Side-chain replacements in a minibinder for a Thiotrichaceae helix-turn-helix protein

The target is a helix-turn-helix domain-containing protein from Thiotrichaceae.

Target sequence: MKFAQPIPEEIRVTLQEMYMNHPTFRCRQRAQAILLSTRGFTLAELWSILDVRRDAISEWLDRWEHEGLLGLYDRPRSGCPRIYTEAEVALLKTLVDEEPRQIKTAQTKLADLTQKVASTSTLKRLLKKSSTTSGSGCVTH

Starting binder sequence: QPSPEEGKFLNRVLTQIIRDNPDIDTMLRFFLIEAFANGGLEGYEETFRYLAKHEGDFSDEEIEKVLAAVRKVLAEQ

Here is the predicted structure of the unmutated complex.
Amino acid sequence: MKFAQPIPEEIRVTLQEMYMNHPTFRCRQRAQAILLSTRGFTLAELWSILDVRRDAISEWLDRWEHEGLLGLYDRPRSGCPRIYTEAEVALLKTLVDEEPRQIKTAQTKLADLTQKVASTSTLKRLLKKSSTTSGSGCVTH
Amino acid sequence: QPSPEEGKFLNRVLTQIIRDNPDIDTMLRFFLIEAFANGGLEGYEETFRYLAKHEGDFSDEEIEKVLAAVRKVLAEQ
Repeated sequence: MKFAQPIPEEIRVTLQEMYMNHPTFRCRQRAQAILLSTRGFTLAELWSILDVRRDAISEWLDRWEHEGLLGLYDRPRSGCPRIYTEAEVALLKTLVDEEPRQIKTAQTKLADLTQKVASTSTLKRLLKKSSTTSGSGCVTH
Repeated sequence: QPSPEEGKFLNRVLTQIIRDNPDIDTMLRFFLIEAFANGGLEGYEETFRYLAKHEGDFSDEEIEKVLAAVRKVLAEQ
């Protein structure tokens, strides 16, 4: 049987806060899985409760054992570069506000002004992250 | 991304930071964990500043206070 090892109180509180408040659904699920596993729930109980694949639960427990809190986060999906400074992100928002339905125009202007090229998908993700529902700047799986 | 050994080290550092600084805002704590996971020991400051400023709208003062706490714990290693 695979279970999470007992954890320090401050880490348990952090996991509780992640389960309750983390904006990313997958992080909330993983935090709950760890908390339940420390209380003796089996893999079978966890995949049933959380409605996820058995191999997902086993993987989450392995990552938790290996790297703790860091294991709750997916690796960045793309080399979503932190290539833009705060001023450049603000510039992007201004360009989009000028022509909200013309992301390609903003893309071209931003590339000309910054000498950096990013796809419209990258730019849309940067703009979306100004919302309250973002997890990280680089979306993983 | 951190190696297995770096990941274990960063997790110990995180635990100490959380223990020493119970008043860190919950979202800043989440951003710090994410920054370690994605940026590793070399890249966490840049990653944390980006997340906290642009996704969390935290002030530079709040951001640098957390980073100072991190640097203090790292210096004690």

All structures and binding effects here are model predictions, not experimental findings.

1. Problem: How does the starting binder respond to A37F/N38P in helix 2 with E46W in helix 3? Solution: The predicted loss is large, so the start remains the current lead. The model cannot place this variant reliably. Binder A37 originally rests against target L70 and Y73, and N38 against target P76. Phenylalanine may crowd that spot and proline may distort the helix, but neither is tested alone.

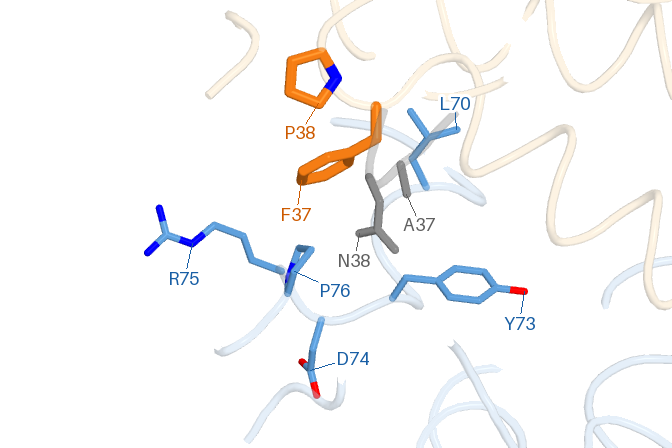
A37F/N38P overlaid on the earlier pose near target L70, Y73 and P76, with old side chains gray, new ones orange and target residues blue. The close-ups each come from a single predicted structure, whose polar contacts are dashed; the text counts only contacts that most of the models share.

2. Problem: What does Q1E/E34R/E55K do, reaching the N-terminus and helices 2 and 3? Solution: It is predicted to bind much worse. The binder moves, E1 only grazes target R75, which Q1 lay against, and K55 loses the hydrogen bond from E55 to the target's G137 backbone. R34 still meets target Y73, though its reversed charge may suit this arginine-rich loop poorly.

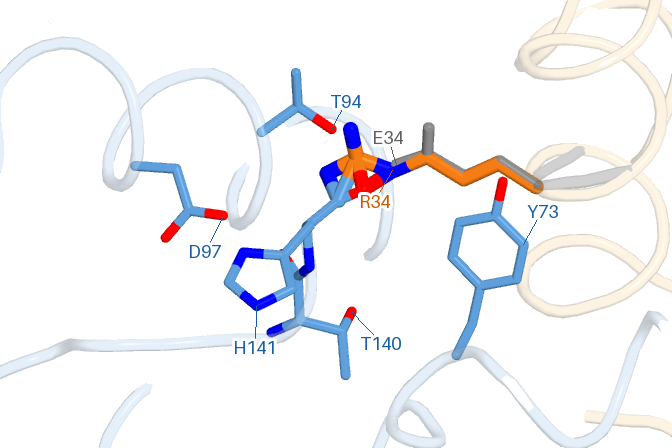
E34R near target Y73, with the old binder overlaid on the new pose.

3. Problem: How does Q1R/T26I/I33P/E55D fare, with two replacements inside helix 2? Solution: It ranks worse. Binder R1 gains a salt bridge to target E67 and backbone hydrogen bonds to L70 and Y73, while I26 adds target N21. However, D55 no longer reaches target G137, and binder I18, R29 and A37 lose packing. P33 retains its neighbours, but a mid-helix proline may disturb the surrounding face.

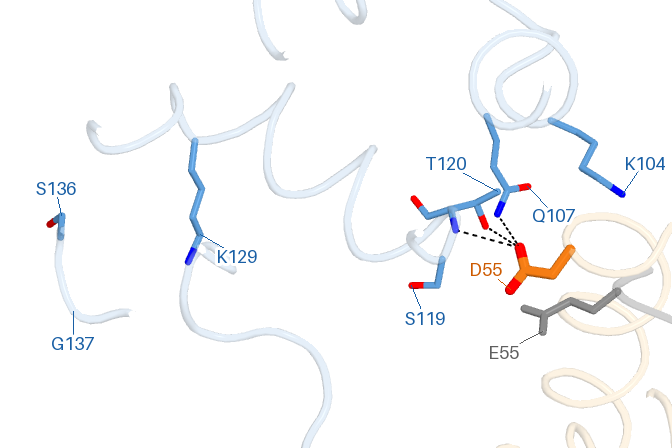
E55D with target residues including S136 and G137.

4. Problem: What follows from P4R/G7A/L14A, all in helix 1? Solution: The predicted effect is positive, and this variant becomes the current lead. Binder R4 keeps proline's contact with target H66, and A7 settles against target E67, which glycine only brushed. A14 gives up target L70, but binder I33 now reaches it, and binder E46 pairs with target K116. Replacing proline and glycine may also steady the helix, though the credit cannot be divided.

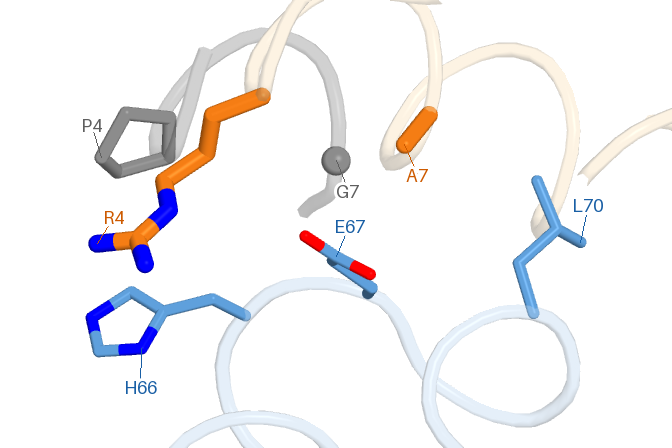
G7A and P4R beside target H66, E67 and L70.

5. Problem: Does R4L/N11H/I18F, also in helix 1, help or hurt? Solution: By the model, it is less likely to bind than the current lead. Binder L4 trades target H66 for E67, whose charge it cannot complement. H11 preserves asparagine's hydrogen bond to the target's L69 backbone but leaves E67. F18 loses isoleucine's contact with target E10 and only skims T14 and L69, suggesting that the ring fits poorly.

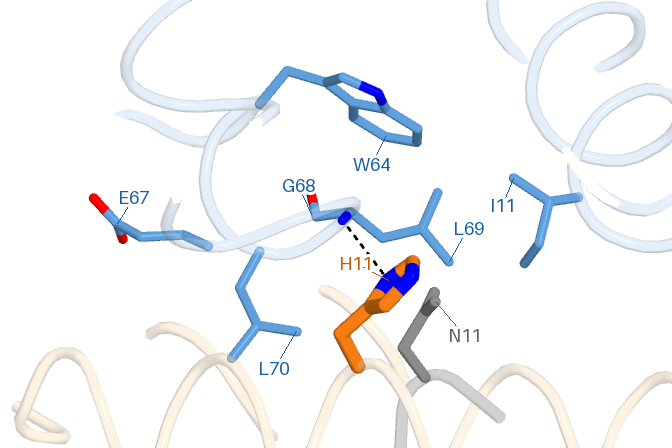
N11H among target E67, G68, L69 and L70.

6. Problem: What is the effect of Q1W/N11R/H54Y, at the N-terminus and in helices 1 and 3? Solution: The result is a predicted loss. Binder W1 stays against target R75, and position 54 has no lasting contact either way. The longer R11 hydrogen-bonds to the backbone of target E65 instead of L69. The binder repositions and A7 leaves target E67, so asparagine's shorter reach may help seat helix 1.

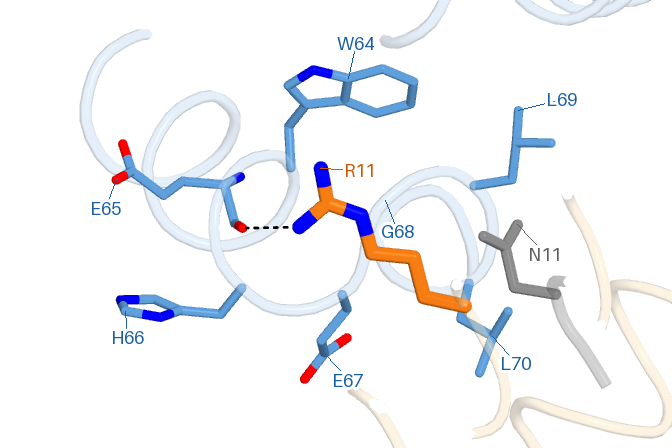
N11R beside the target segment from W64 to L70.

7. Problem: How does P2R/E34R/F36Y compare, changing the N-terminal loop and helix 2? Solution: This variant is predicted to bind worse. Binder R34 keeps target Y73 but forfeits the salt bridge E34 makes with target R82, as expected when a charge is reversed. Y36 still lies against target L70, and R2 finds no stable partner. The binder also shifts, losing its link from E46 to target K116.

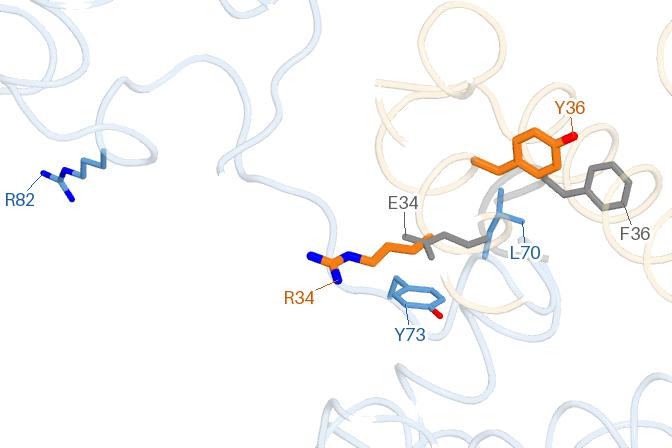
E34R and F36Y with target L70, Y73 and R82.

8. Problem: What happens with A7T/R19K/R29E/L51R, spread over all three helices? Solution: It ranks far worse, and no dependable binding arrangement emerges. In the current lead, binder A7 touches target E67, while R19 and R29 form salt bridges with target E10 and E17. R29E would put acid beside acid, a plausible cause, although the other replacements may contribute.

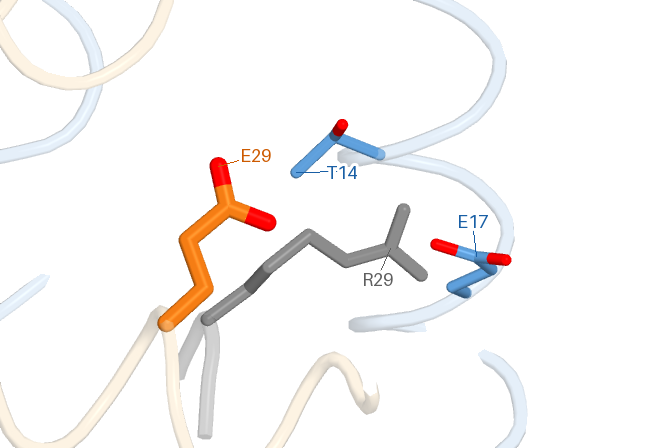
R29E overlaid on the earlier pose beside target T14 and E17.

9. Problem: Where does A7W/R19Y/E34R/L51V, again spanning the three helices, leave the design? Solution: The predicted effect is strongly negative. Binder W7 lies against target L70, Y73 and R75 instead of E67, and its bulk may force the accompanying change in orientation. Y19 exchanges the salt bridge to target E10 for contacts with P8 and I11. The pairings of binder residues 34 and 29 with target R82 and E17 also disappear.

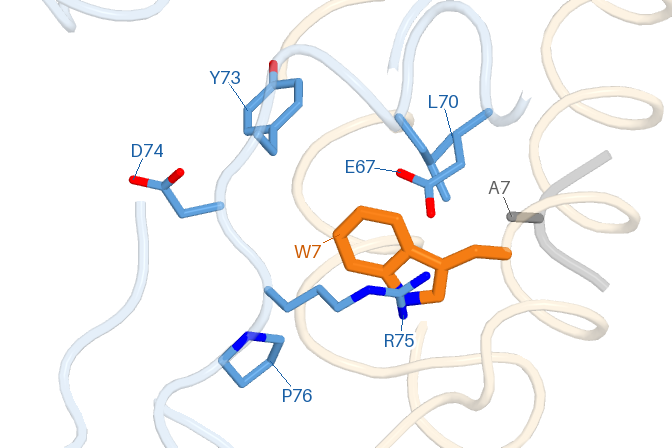
A7W with target E67, L70, Y73 and R75.

10. Problem: What comes of N11L in helix 1 together with E46A/Y50I in helix 3? Solution: The variant is much less likely to bind, by the model. Binder L11 touches target G68 and L70 but has no polar side chain to bond with the L69 backbone. A46 escapes a like charge at target E88 but loses I83 and the K116 salt bridge. I50 drops tyrosine's contact with target R82, and the binder sits differently.

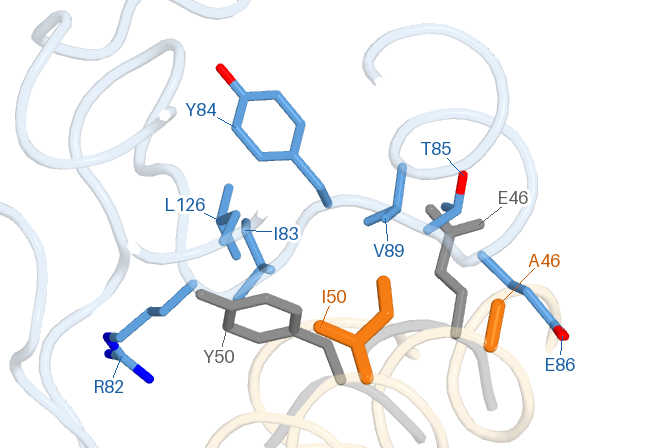
Y50I and E46A near target R82, I83 and T85.

11. Problem: How does T15V/F30L/T47Y, one replacement per helix, perform? Solution: It ranks worse. Binder V15 keeps target I11, and Y47 reaches target E88. L30 retains target E17 and M18 but loses N21, H22 and the backbone hydrogen bond to Y73. As the binder moves, T26 gains a hydrogen bond to target E17 while R29 loses its salt bridge there. These mixed changes single out no cause.

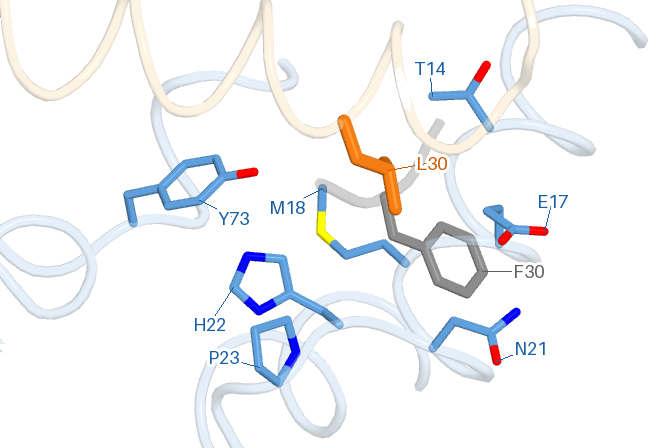
F30L among target E17, M18, N21, H22 and Y73.

12. Problem: What does P2I in the N-terminal loop do alongside F30L/I33T in helix 2? Solution: This variant is predicted to bind better and becomes the current lead. Binder T33 keeps isoleucine's contacts with target L69, L70 and Y73 and adds a hydrogen bond to Y73, while I2 only brushes L70. The binder shifts, with T26 again bonding to target E17 and R29 losing its salt bridge. This time L30 keeps its backbone bond to target Y73. F30L appears in both a predicted loss and a predicted gain, so the difference may lie in the hydrogen bonds to Y73.

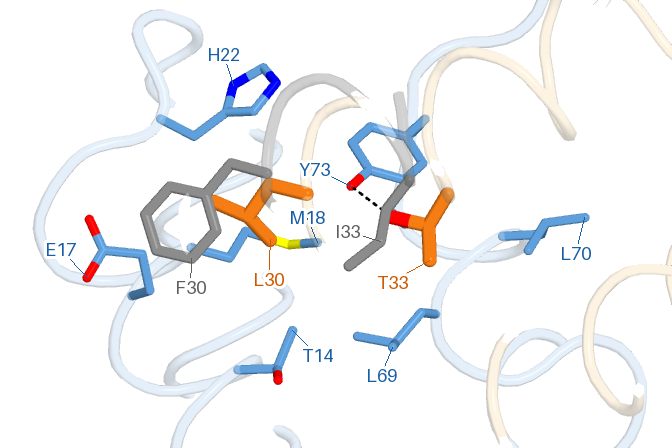
F30L and I33T with target E17, M18, L69, L70 and Y73.

13. Problem: What is the outcome of F31Y/F36M/G39A in helix 2 with T47R in helix 3? Solution: A predicted gain makes this the current lead. Binder M36 lies against target L70, as phenylalanine did, and the other three positions have no lasting target contact before or after. The contacts do not explain the result. Flexible methionine might fit better, or alanine might stabilize the helix.

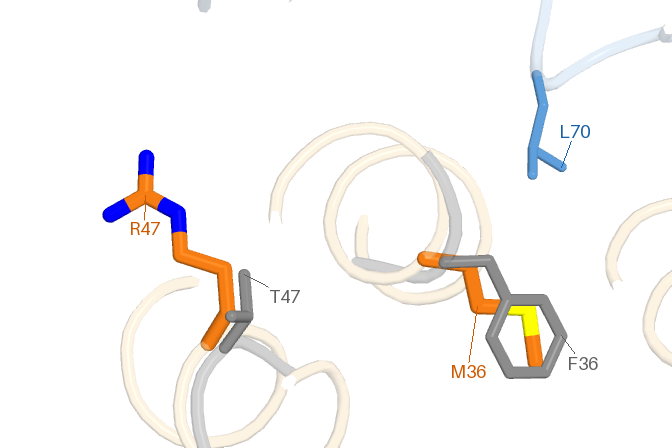
F36M and T47R, with target L70 drawn.

14. Problem: How does Q1M/N11H/T26Y/L30K, from the N-terminus through helix 2, compare? Solution: It ranks far worse, with no trustworthy placement on the target. In the current lead, binder N11 hydrogen-bonds to the target's L69 backbone, T26 hydrogen-bonds to target E17, and L30 rests against target E17 and M18. Tyrosine may be too large at 26, and lysine may bring charge into a spot better served by a nonpolar group.

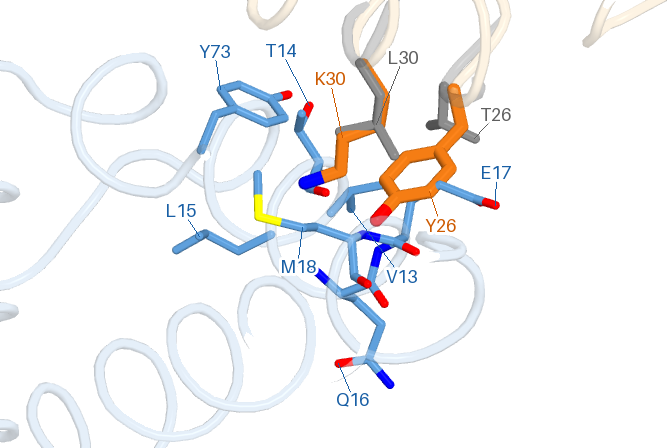
L30K and T26Y overlaid on the earlier pose near target T14, E17, M18 and Y73.

15. Problem: What results from R4E/T15V in helix 1 and T26S/R29K in helix 2? Solution: The model predicts a large loss. Binder E4 loses the salt bridge R4 now makes with target E67 and scarcely reaches H66. V15 keeps target I11, but S26 drops the hydrogen bond to target E17. K29 loses arginine's hydrogen bonds to target T14 and the E10 backbone, and the binder moves. Positive charge alone seems insufficient at 29.

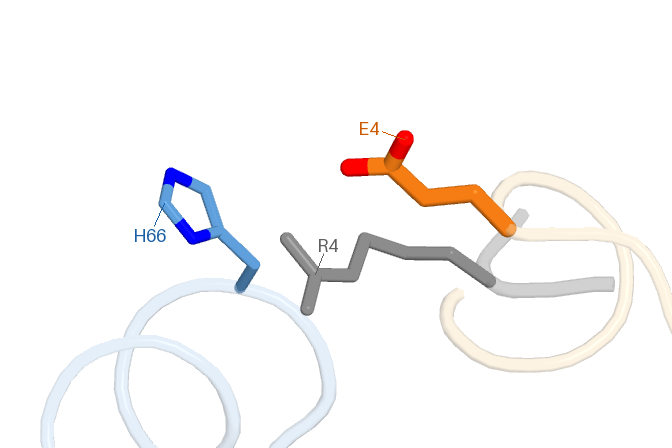
R4E near target H66, with the old binder overlaid on the new pose.

16. Problem: What does L10Y in helix 1 do with L30K/E34Q in helix 2? Solution: It is predicted to bind far worse, and the model finds no convincing fit. Binder L10 only skims target L70 in the current lead, whereas E34 hydrogen-bonds to target H22 and rests against Y73. Both variants containing L30K defy placement, which casts suspicion on lysine beside target M18 without isolating it.

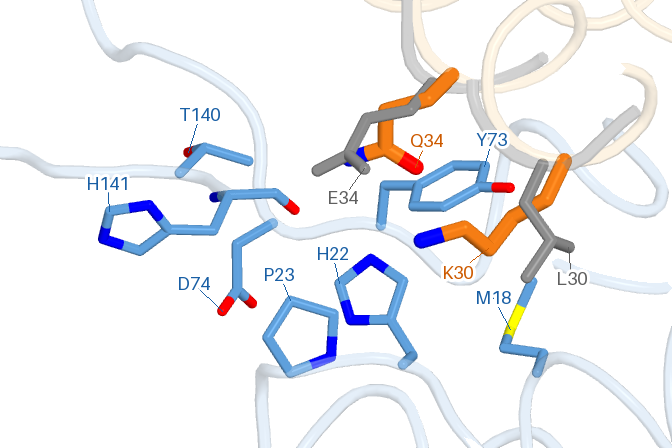
L30K and E34Q overlaid on the earlier pose near target M18, H22 and Y73.

The best design overall is variant 13, which carries P4R/G7A/L14A, P2I/F30L/I33T and F31Y/F36M/G39A/T47R. It ranks far better than the start, and its interface is predicted with confidence.

Final binder sequence: QISREEAKFLNRVATQIIRDNPDIDTMLRLYLTEAMANAGLEGYEERFRYLAKHEGDFSDEEIEKVLAAVRKVLAEQ

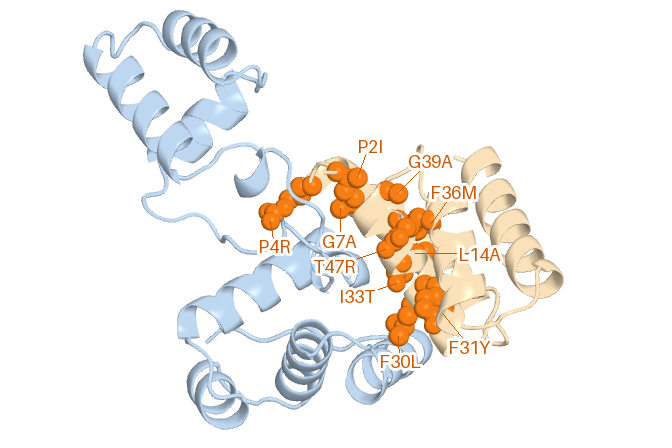
The final complex, with the target pale blue, the binder pale orange and side chains that differ from the start as orange spheres.

The predictions favor an interface carried by binder helices 1 and 2, although every preference is inferred from grouped replacements. In helix 1, they favor arginine at 4 beside target H66 and E67, a small alanine at 7, and asparagine at 11 to bond with the target's L69 backbone. Binder T15, I18 and R19 cover the target's P8, E10 and I11.

In helix 2, the model favors threonine at 26 for target E17, arginine at 29 for target T14 and the E10 backbone, and a nonpolar residue at 30 against target M18. Around the target's hydrophobic L69, L70 and Y73, it favors a compact, hydrogen-bonding threonine at 33, methionine at 36 and alanine at 37, with glutamate at 34 reaching target H22.

The predictions argue against bulky rings at binder positions 7 and 37, proline at 33 or 38, lysine at 30, reversed charges at 4, 29 or 34, and giving up N11 or R29.